Antibody mutations against a Micromonosporaceae carrier domain-containing protein

The target is a carrier domain-containing protein from Micromonosporaceae: MQRVASPTVAEIVDVVVRLLADECGMSEADVRDELEEGGWELPIDSLRIVEILTRVEQDFDVEVPADVDSARSMRSVRAFAEVVRAACTTSDRSPS

The starting antibody Fv, with heavy (HC) and light (LC) chains each numbered sequentially: VH: QITLKESGPTLVKPTQTLTLTCTFSGFSSKDKFLAISWIRQPPGKALEWLALIYFGGKKYNNPSLKSRLTVTKDTSKNQVVLTMTNMDPVDTATYYCARSGFTSKFDYWGQGTLVTVSS VL: DIQMTQSPSSLSTSVGDRVTITCRASQGILIGLAWYQQKPGKAPKLLIYEADTLQSGVASRFSGSGSGTDFTFTISSLQPEDVATYFCQQTFEGPLTFGQGTKLEIK

Here is the predicted structure of the unmutated complex.
Amino acid sequence: MQRVASPTVAEIVDVVVRLLADECGMSEADVRDELEEGGWELPIDSLRIVEILTRVEQDFDVEVPADVDSARSMRSVRAFAEVVRAACTTSDRSPS
Amino acid sequence: QITLKESGPTLVKPTQTLTLTCTFSGFSSKDKFLAISWIRQPPGKALEWLALIYFGGKKYNNPSLKSRLTVTKDTSKNQVVLTMTNMDPVDTATYYCARSGFTSKFDYWGQGTLVTVSS
Amino acid sequence: DIQMTQSPSSLSTSVGDRVTITCRASQGILIGLAWYQQKPGKAPKLLIYEADTLQSGVASRFSGSGSGTDFTFTISSLQPEDVATYFCQQTFEGPLTFGQGTKLEIK
């Protein structure tokens, strides 16, 4: 079945949480707690933008031709996810 | 002020196990998004990344040295420890510990410690 | 493993000159590249990350550019204190790898 909708802000936040959890060796729940304690600021910087965009493309079968520089300027996970969501387009993949 | 400092023996014999300690201050080992790497530099040669440990517990070793390396942390002492088995003269290098976060750039480094491996 | 190749291996130029050093990755690394300065007997110092972003506290005469496989590091006007070895590092995937370095001297 072909996907016809871009991922939501919440779904993109889930990708960020999973990526941090996988990288740091934490549960997703613990990552959410750590982010909440930090006011949902991006942990250090937006350097991992490309890895997140690749994961979103794979998980949701979309293209993300996002302006990496615009995404770098976002200070919170939510603002970052909104920039990514706005840039997504669905992948044109015909069913067999 | 963020600081890191390497400590341990400066001379080891071939086949011995090297143990180095990185002691850090100015940032918390409870920040689970931070990590400490070990990086070495043979005299006059390129830097070589050895291992990384996140304060959340995840570890990564350079595959070329995988079986020789163990990295651990002691959060109560703000320390990360590298153990490297079966040392050889080619392992003679300055060993650094360095901080990174979610990204793999190294923004703070210790001063390094020269480890010489000879009989 | 991703190999990083720097050029030139050494460079001798005059105070005030523009310095250009290149770094090539053996495969695409997008913008996952950092530049370091290392003076004799000292630890490396991070200058630039994400190919073109200046680290806090680093002089504005240093800059970087590039993406994919080809990257450039520039000193706009060489100062005496810039005598050092400079090297790149890919931050894209493990194992993390470094260039062999470019030794910069003043004639």

Every structure and binding outcome here comes from computation, and none has been measured.

1. If we make HC G56->L in CDR-H2, do we lose affinity? Prediction: yes, affinity falls. The glycine only grazes target C24, G25 and M26, and with leucine the antibody cannot be placed reliably on the target. There may be too little room here for a bulky side chain. The starting design remains the parent, the best design so far.

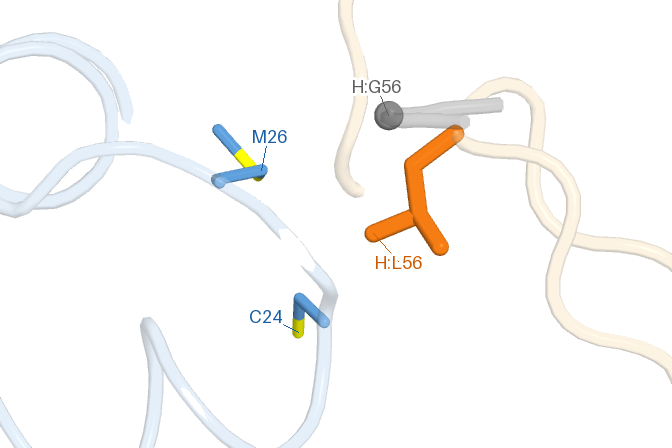
HC G56->L near target C24 and M26, with the old side chain gray, the new one orange and target residues blue. The close-ups each come from a single predicted structure, whose polar contacts are dashed; the text follows the consensus of the predictions, so the two can differ.

2. Does the HC S104->E candidate, mutated in CDR-H3, retain less affinity than the parent? Prediction: no, it retains about the same. Serine makes no lasting contact, whereas glutamate forms a salt bridge with target R48 but also approaches the negative target E23. Attraction and repulsion plausibly cancel, and the parent is unchanged.

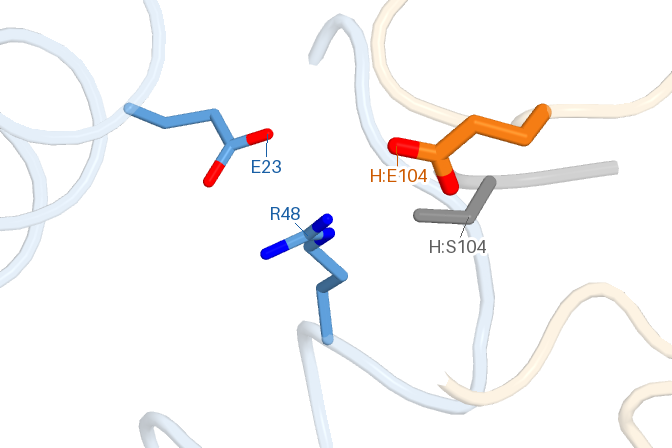
HC S104->E with target E23 and R48.

3. How does HC F102->Y, in CDR-H3, compare with the parent in affinity? Prediction: it falls short. Phenylalanine rests against target L20, E23 and I44, with a backbone hydrogen bond to R48. The tyrosine candidate has no dependable pose, so we can only infer that an added hydroxyl suits this largely hydrophobic patch poorly. The mutation is dropped.

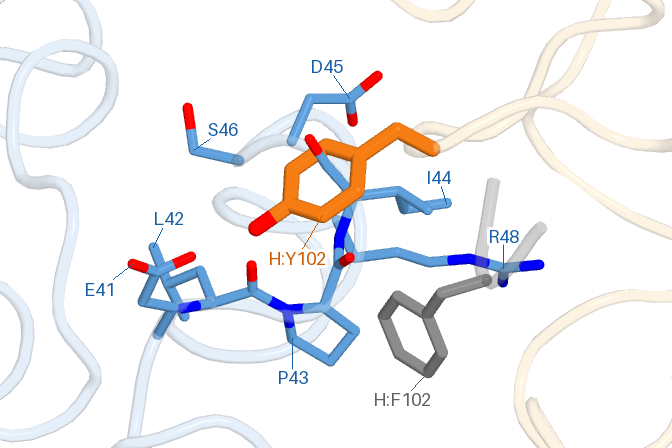
HC F102->Y overlaid on the parent's pose, with target P43, I44, D45 and R48 among the residues drawn.

4. Would HC F102->L likely compromise the antibody's hold on the target? Prediction: unlikely; the hold probably tightens. Leucine still touches target L20, E23 and I44 and adds C24 and P43, though the backbone hydrogen bond to R48 goes. Elsewhere, LC E50 settles against target D45 and LC L30 leaves target V50. A smaller, branched side chain seems to fit between helix and loop better than either aromatic ring. This candidate becomes the parent.

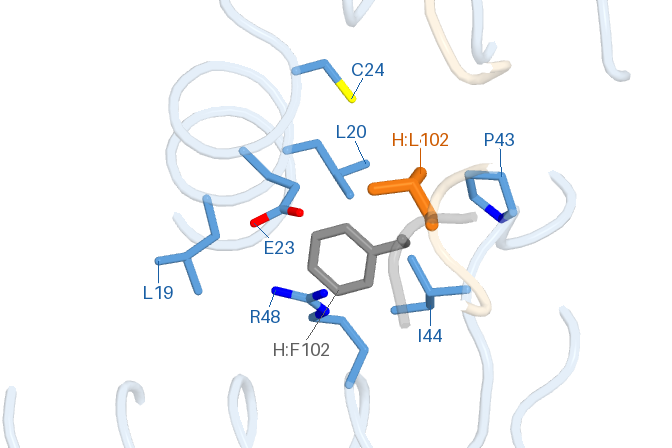
HC F102->L amid target L20, E23, C24, P43, I44 and R48.

5. Does HC Y60->N, in CDR-H2, compromise binding? Prediction: no, binding is essentially intact. Tyrosine donates a hydrogen bond to the backbone of target E23, while the shorter asparagine has no consistent partner. That bond apparently contributes little in this setting. The parent keeps its tyrosine.

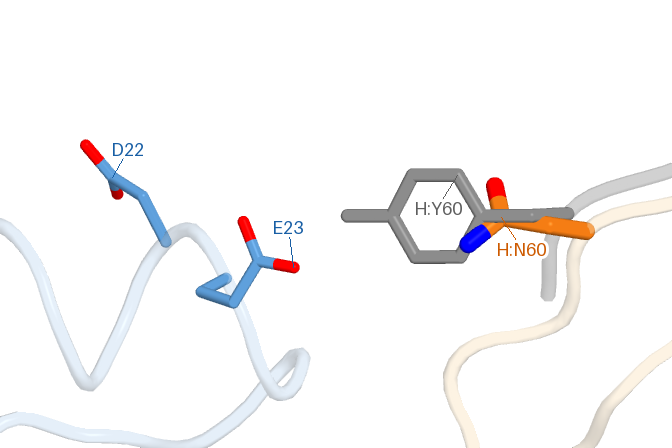
HC Y60->N beside target D22 and E23.

6. Is binding preserved, improved or reduced following LC G32->L in CDR-L1? Prediction: greatly reduced. Glycine just brushes target L47, on a helix, and the leucine candidate yields no trustworthy arrangement of the complex. Having no side chain here probably lets the helix come close, so a residue with little contact can still matter. The glycine stays.

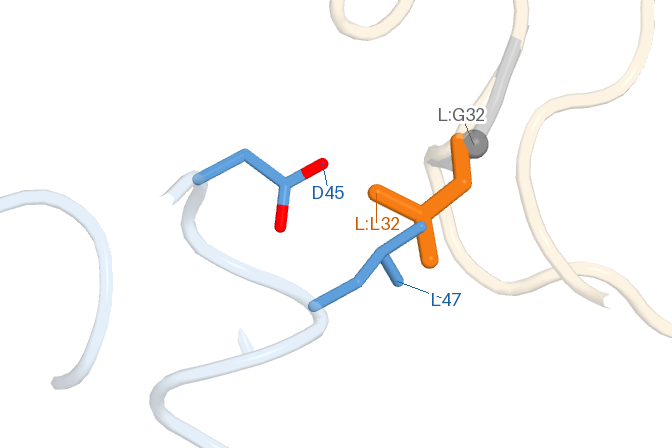
LC G32->L overlaid on the parent's pose, near target D45 and L47.

7. If we make HC S104->R, do we lose affinity? Prediction: no, we gain it. Where serine has no steady partner, arginine forms a salt bridge with target E23, although it also lies near the positive target R48. Glutamate makes the opposite trade without benefit, which suggests that E23 is the more rewarding partner, or that the longer arginine copes better with a like charge. This candidate becomes the parent.

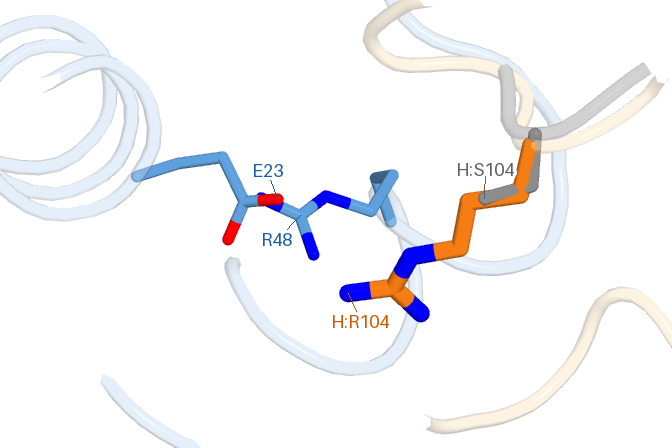
HC S104->R with target E23 and R48.

8. Does the HC K105->R candidate, mutated in CDR-H3, retain less affinity than the parent? Prediction: no, it retains about the same. The lysine pairs with target D45 in the starting design but has no stable contact in this parent. Arginine restores that salt bridge, while LC E50 loses a hydrogen bond to target S46. One change may offset the other, and the lysine stays.

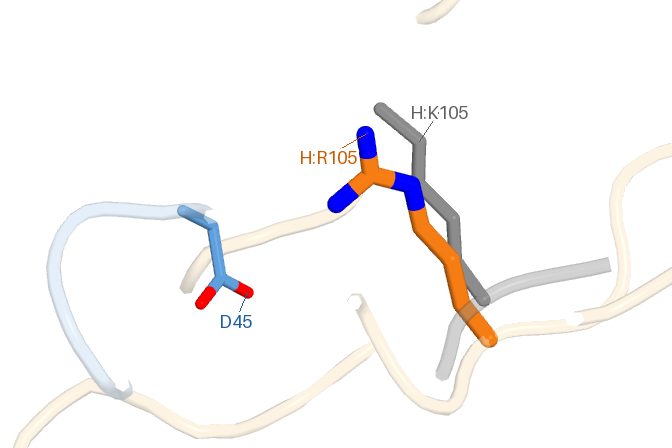
HC K105->R beside target D45.

9. How does a candidate combining HC G57->D and Y60->F in CDR-H2 with LC I31->E in CDR-L1 compare with the parent in affinity? Prediction: it falls short. HC position 57 hardly reaches target C24 either way. Lacking the hydroxyl, HC F60 gives up the hydrogen bonds to target E23, and LC E31 only skims target S46, against which isoleucine rests. HC F33 also loses target V31. Extra negative charge may suit this acidic target poorly, but no single mutation can be blamed. None is kept.

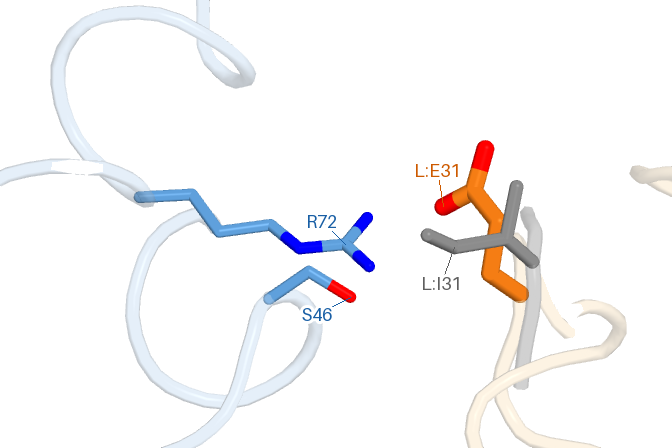
LC I31->E with target S46 and R72.

10. Would HC K30->G and F33->M in CDR-H1, together with HC T103->P in CDR-H3, likely compromise the hold? Prediction: yes, they likely do. HC position 30 stays at the fringe of target E34. HC F33 spreads across target L20, M26, V31, E34, L35 and P43, whereas methionine reaches only C24, M26 and V31. Proline loses threonine's contact with target D45, and HC L102 slips off target L20 and C24. Thinner hydrophobic packing is a plausible cause, though the mutations are not tested separately. The parent stands.

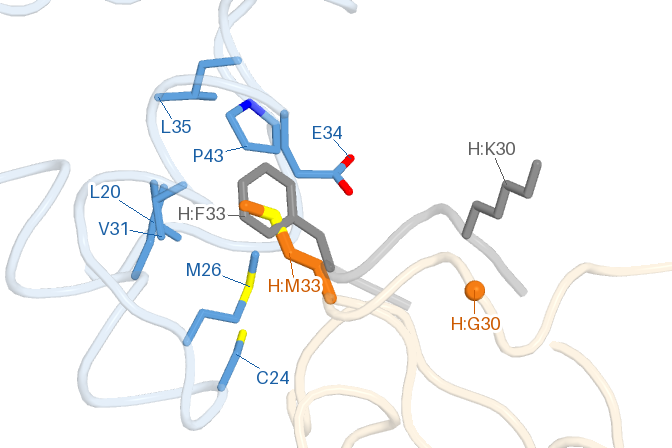
HC F33->M and K30->G with target L20, C24, M26, V31, E34, L35 and P43.

11. Do HC D31->Q and K32->L in CDR-H1, with LC T53->R in CDR-L2, compromise binding? Prediction: they don't; they strengthen it. Glutamine removes a negative charge from beside target E34. Leucine gives up lysine's salt bridge with target D30, keeps the M26 contact and the backbone hydrogen bond to E34, and also leans on E34. LC R53 replaces an unengaged threonine and nears the like-charged target R72, which gains a salt bridge with LC E50. Better charge matching overall may explain the result. All three mutations enter the parent.

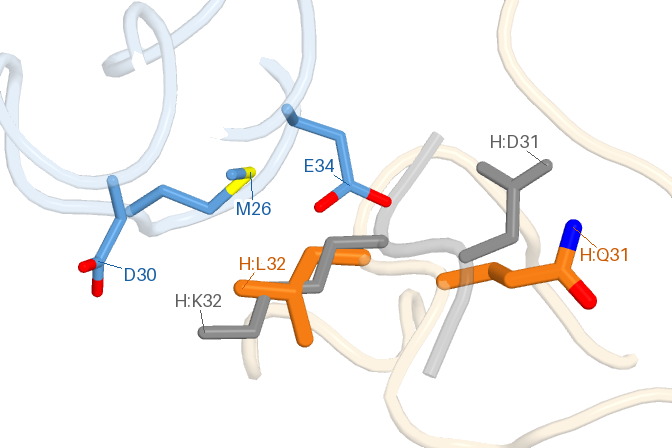
HC K32->L and D31->Q near target M26, D30 and E34.

12. Is binding preserved, improved or reduced following the reversion HC L32->K? Prediction: preserved. Lysine trades packing against target E34 for the salt bridge with D30, and HC L102 gains a backbone hydrogen bond to target R48. Since either residue serves, the previous gain probably comes from HC D31->Q, LC T53->R or both. The parent keeps leucine.

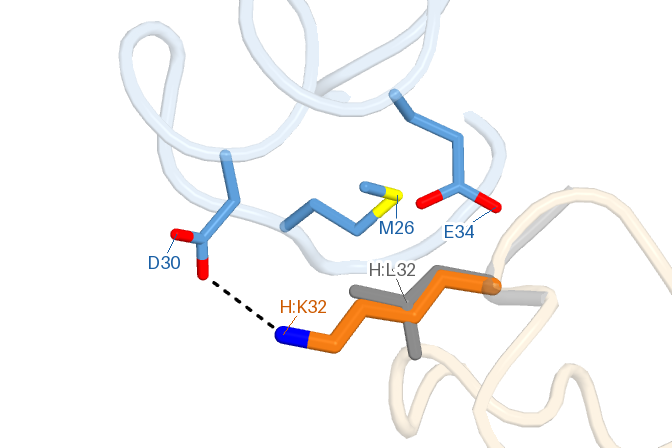
HC L32->K near target M26, D30 and E34.

13. If we make HC T103->L, do we lose affinity? Prediction: no, affinity is kept at about the same level. Leucine retains the contact with target D45 and adds I44, but HC L102 lets go of I44 while gaining a backbone hydrogen bond to target R48. LC I31 shifts from target V68 to S46, and LC E50 loses a backbone hydrogen bond to target R72. Contacts seem merely redistributed, and the threonine stays.

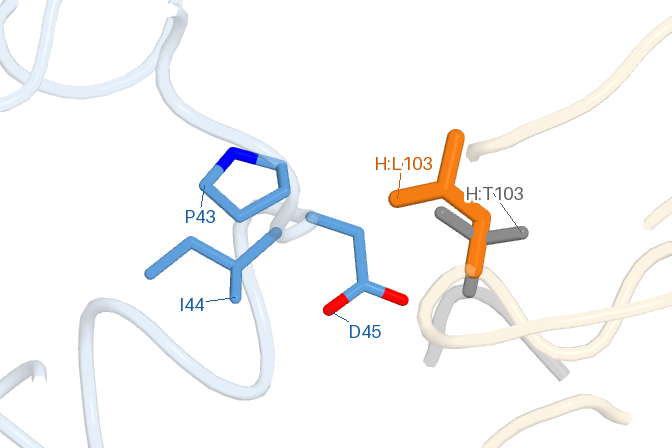
HC T103->L beside target P43, I44 and D45.

14. Does the LC I29->Y candidate, mutated in CDR-L1, retain less affinity than the parent? Prediction: yes, it retains less. Isoleucine has only a glancing contact with target L47, and tyrosine has no persistent contact at all. LC F92 also loses its packing against L47, so the large ring may act indirectly, by disturbing the neighbouring LC loops. The mutation is dropped.

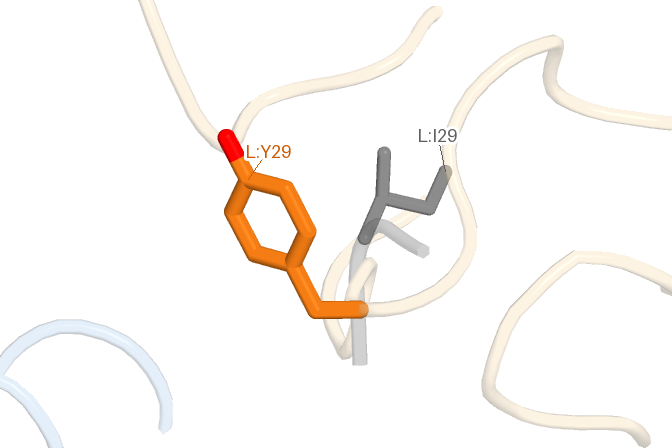
LC I29->Y, with the parent overlaid on the candidate's pose and no target residue near enough to draw.

15. How does HC R104->Y compare with the parent in affinity? Prediction: it falls short. Tyrosine hydrogen-bonds to target E23 and lies against R48, whereas arginine in this parent's model shows only its proximity to the like-charged R48. These contacts do not explain the result. Arginine's salt bridge with E23, seen in candidate 7, hints that the positive charge matters. The arginine stays.

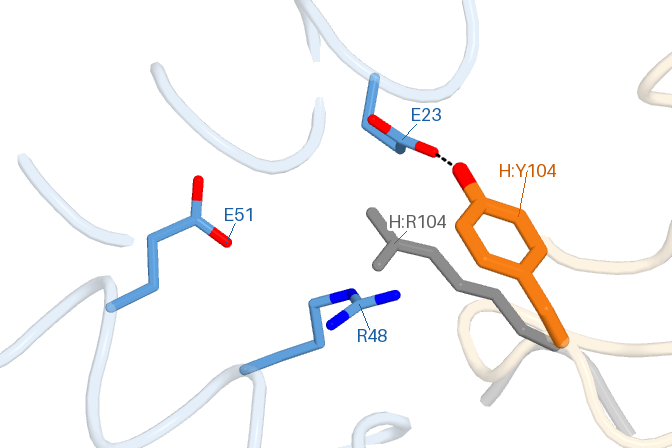
HC R104->Y with target E23, R48 and E51.

16. Would LC G94->R, in CDR-L3, likely compromise the hold? Prediction: unlikely; the hold probably tightens. Glycine has no regular contact, while arginine reaches target E23 and forms a salt bridge. HC Y60 gains packing and a hydrogen bond with E23 as well, and LC R53 bonds to the backbone of target R72, though LC E50 no longer rests on target D45. Further pairing of E23's negative charge is the likeliest benefit. This candidate becomes the parent.

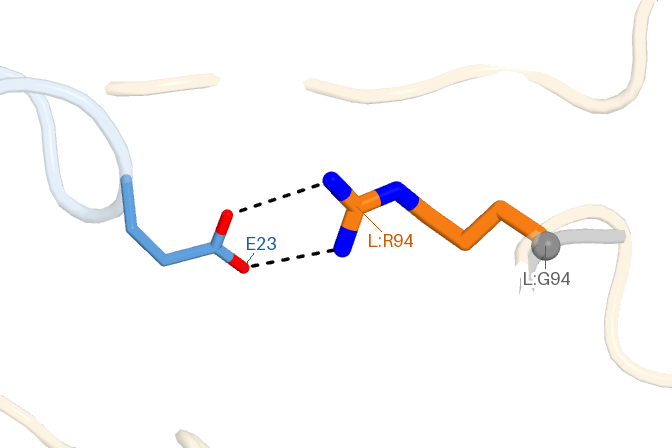
LC G94->R with target E23.

Candidate 16 is the best overall and is predicted to bind far better than the start. It carries HC D31->Q, K32->L, F102->L and S104->R, with LC T53->R and G94->R, and its interface is modelled with confidence.

Final sequence: VH: QITLKESGPTLVKPTQTLTLTCTFSGFSSKQLFLAISWIRQPPGKALEWLALIYFGGKKYNNPSLKSRLTVTKDTSKNQVVLTMTNMDPVDTATYYCARSGLTRKFDYWGQGTLVTVSS VL: DIQMTQSPSSLSTSVGDRVTITCRASQGILIGLAWYQQKPGKAPKLLIYEADRLQSGVASRFSGSGSGTDFTFTISSLQPEDVATYFCQQTFERPLTFGQGTKLEIK

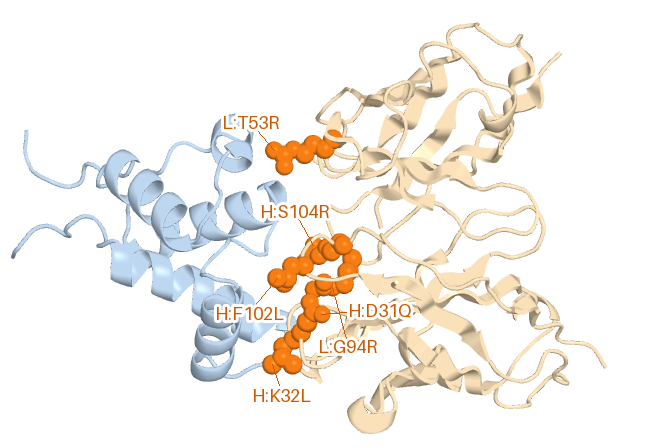
The whole final complex, with the target pale blue, the antibody pale orange and side chains that differ from the start as orange spheres.

The predictions favor a closely fitted hydrophobic core. Phenylalanine at HC 33 covers target L20, M26, V31, L35 and P43, while leucine at HC 102 suits the patch around target L20, C24 and I44 better than phenylalanine or tyrosine. Beside that core, they favor arginine at HC 104 and LC 94, both pairing with target E23, which also accepts hydrogen bonds from HC Y54 and Y60. In the final model, LC L30 and F92 cover target L47, and the acidic LC E50 and D52 pair with target R72. A neutral residue at HC 31, near target E34, may help, although it is tested only in combination.

The predictions disfavor leucine in place of glycine at HC 56 and especially LC 32, where space appears tight, and tyrosine at LC 29, HC 102 or HC 104. They tolerate the single mutations tried at HC 32, 60, 103 and 105, and they give little reward for a new salt bridge that brings a repulsion or costs another contact.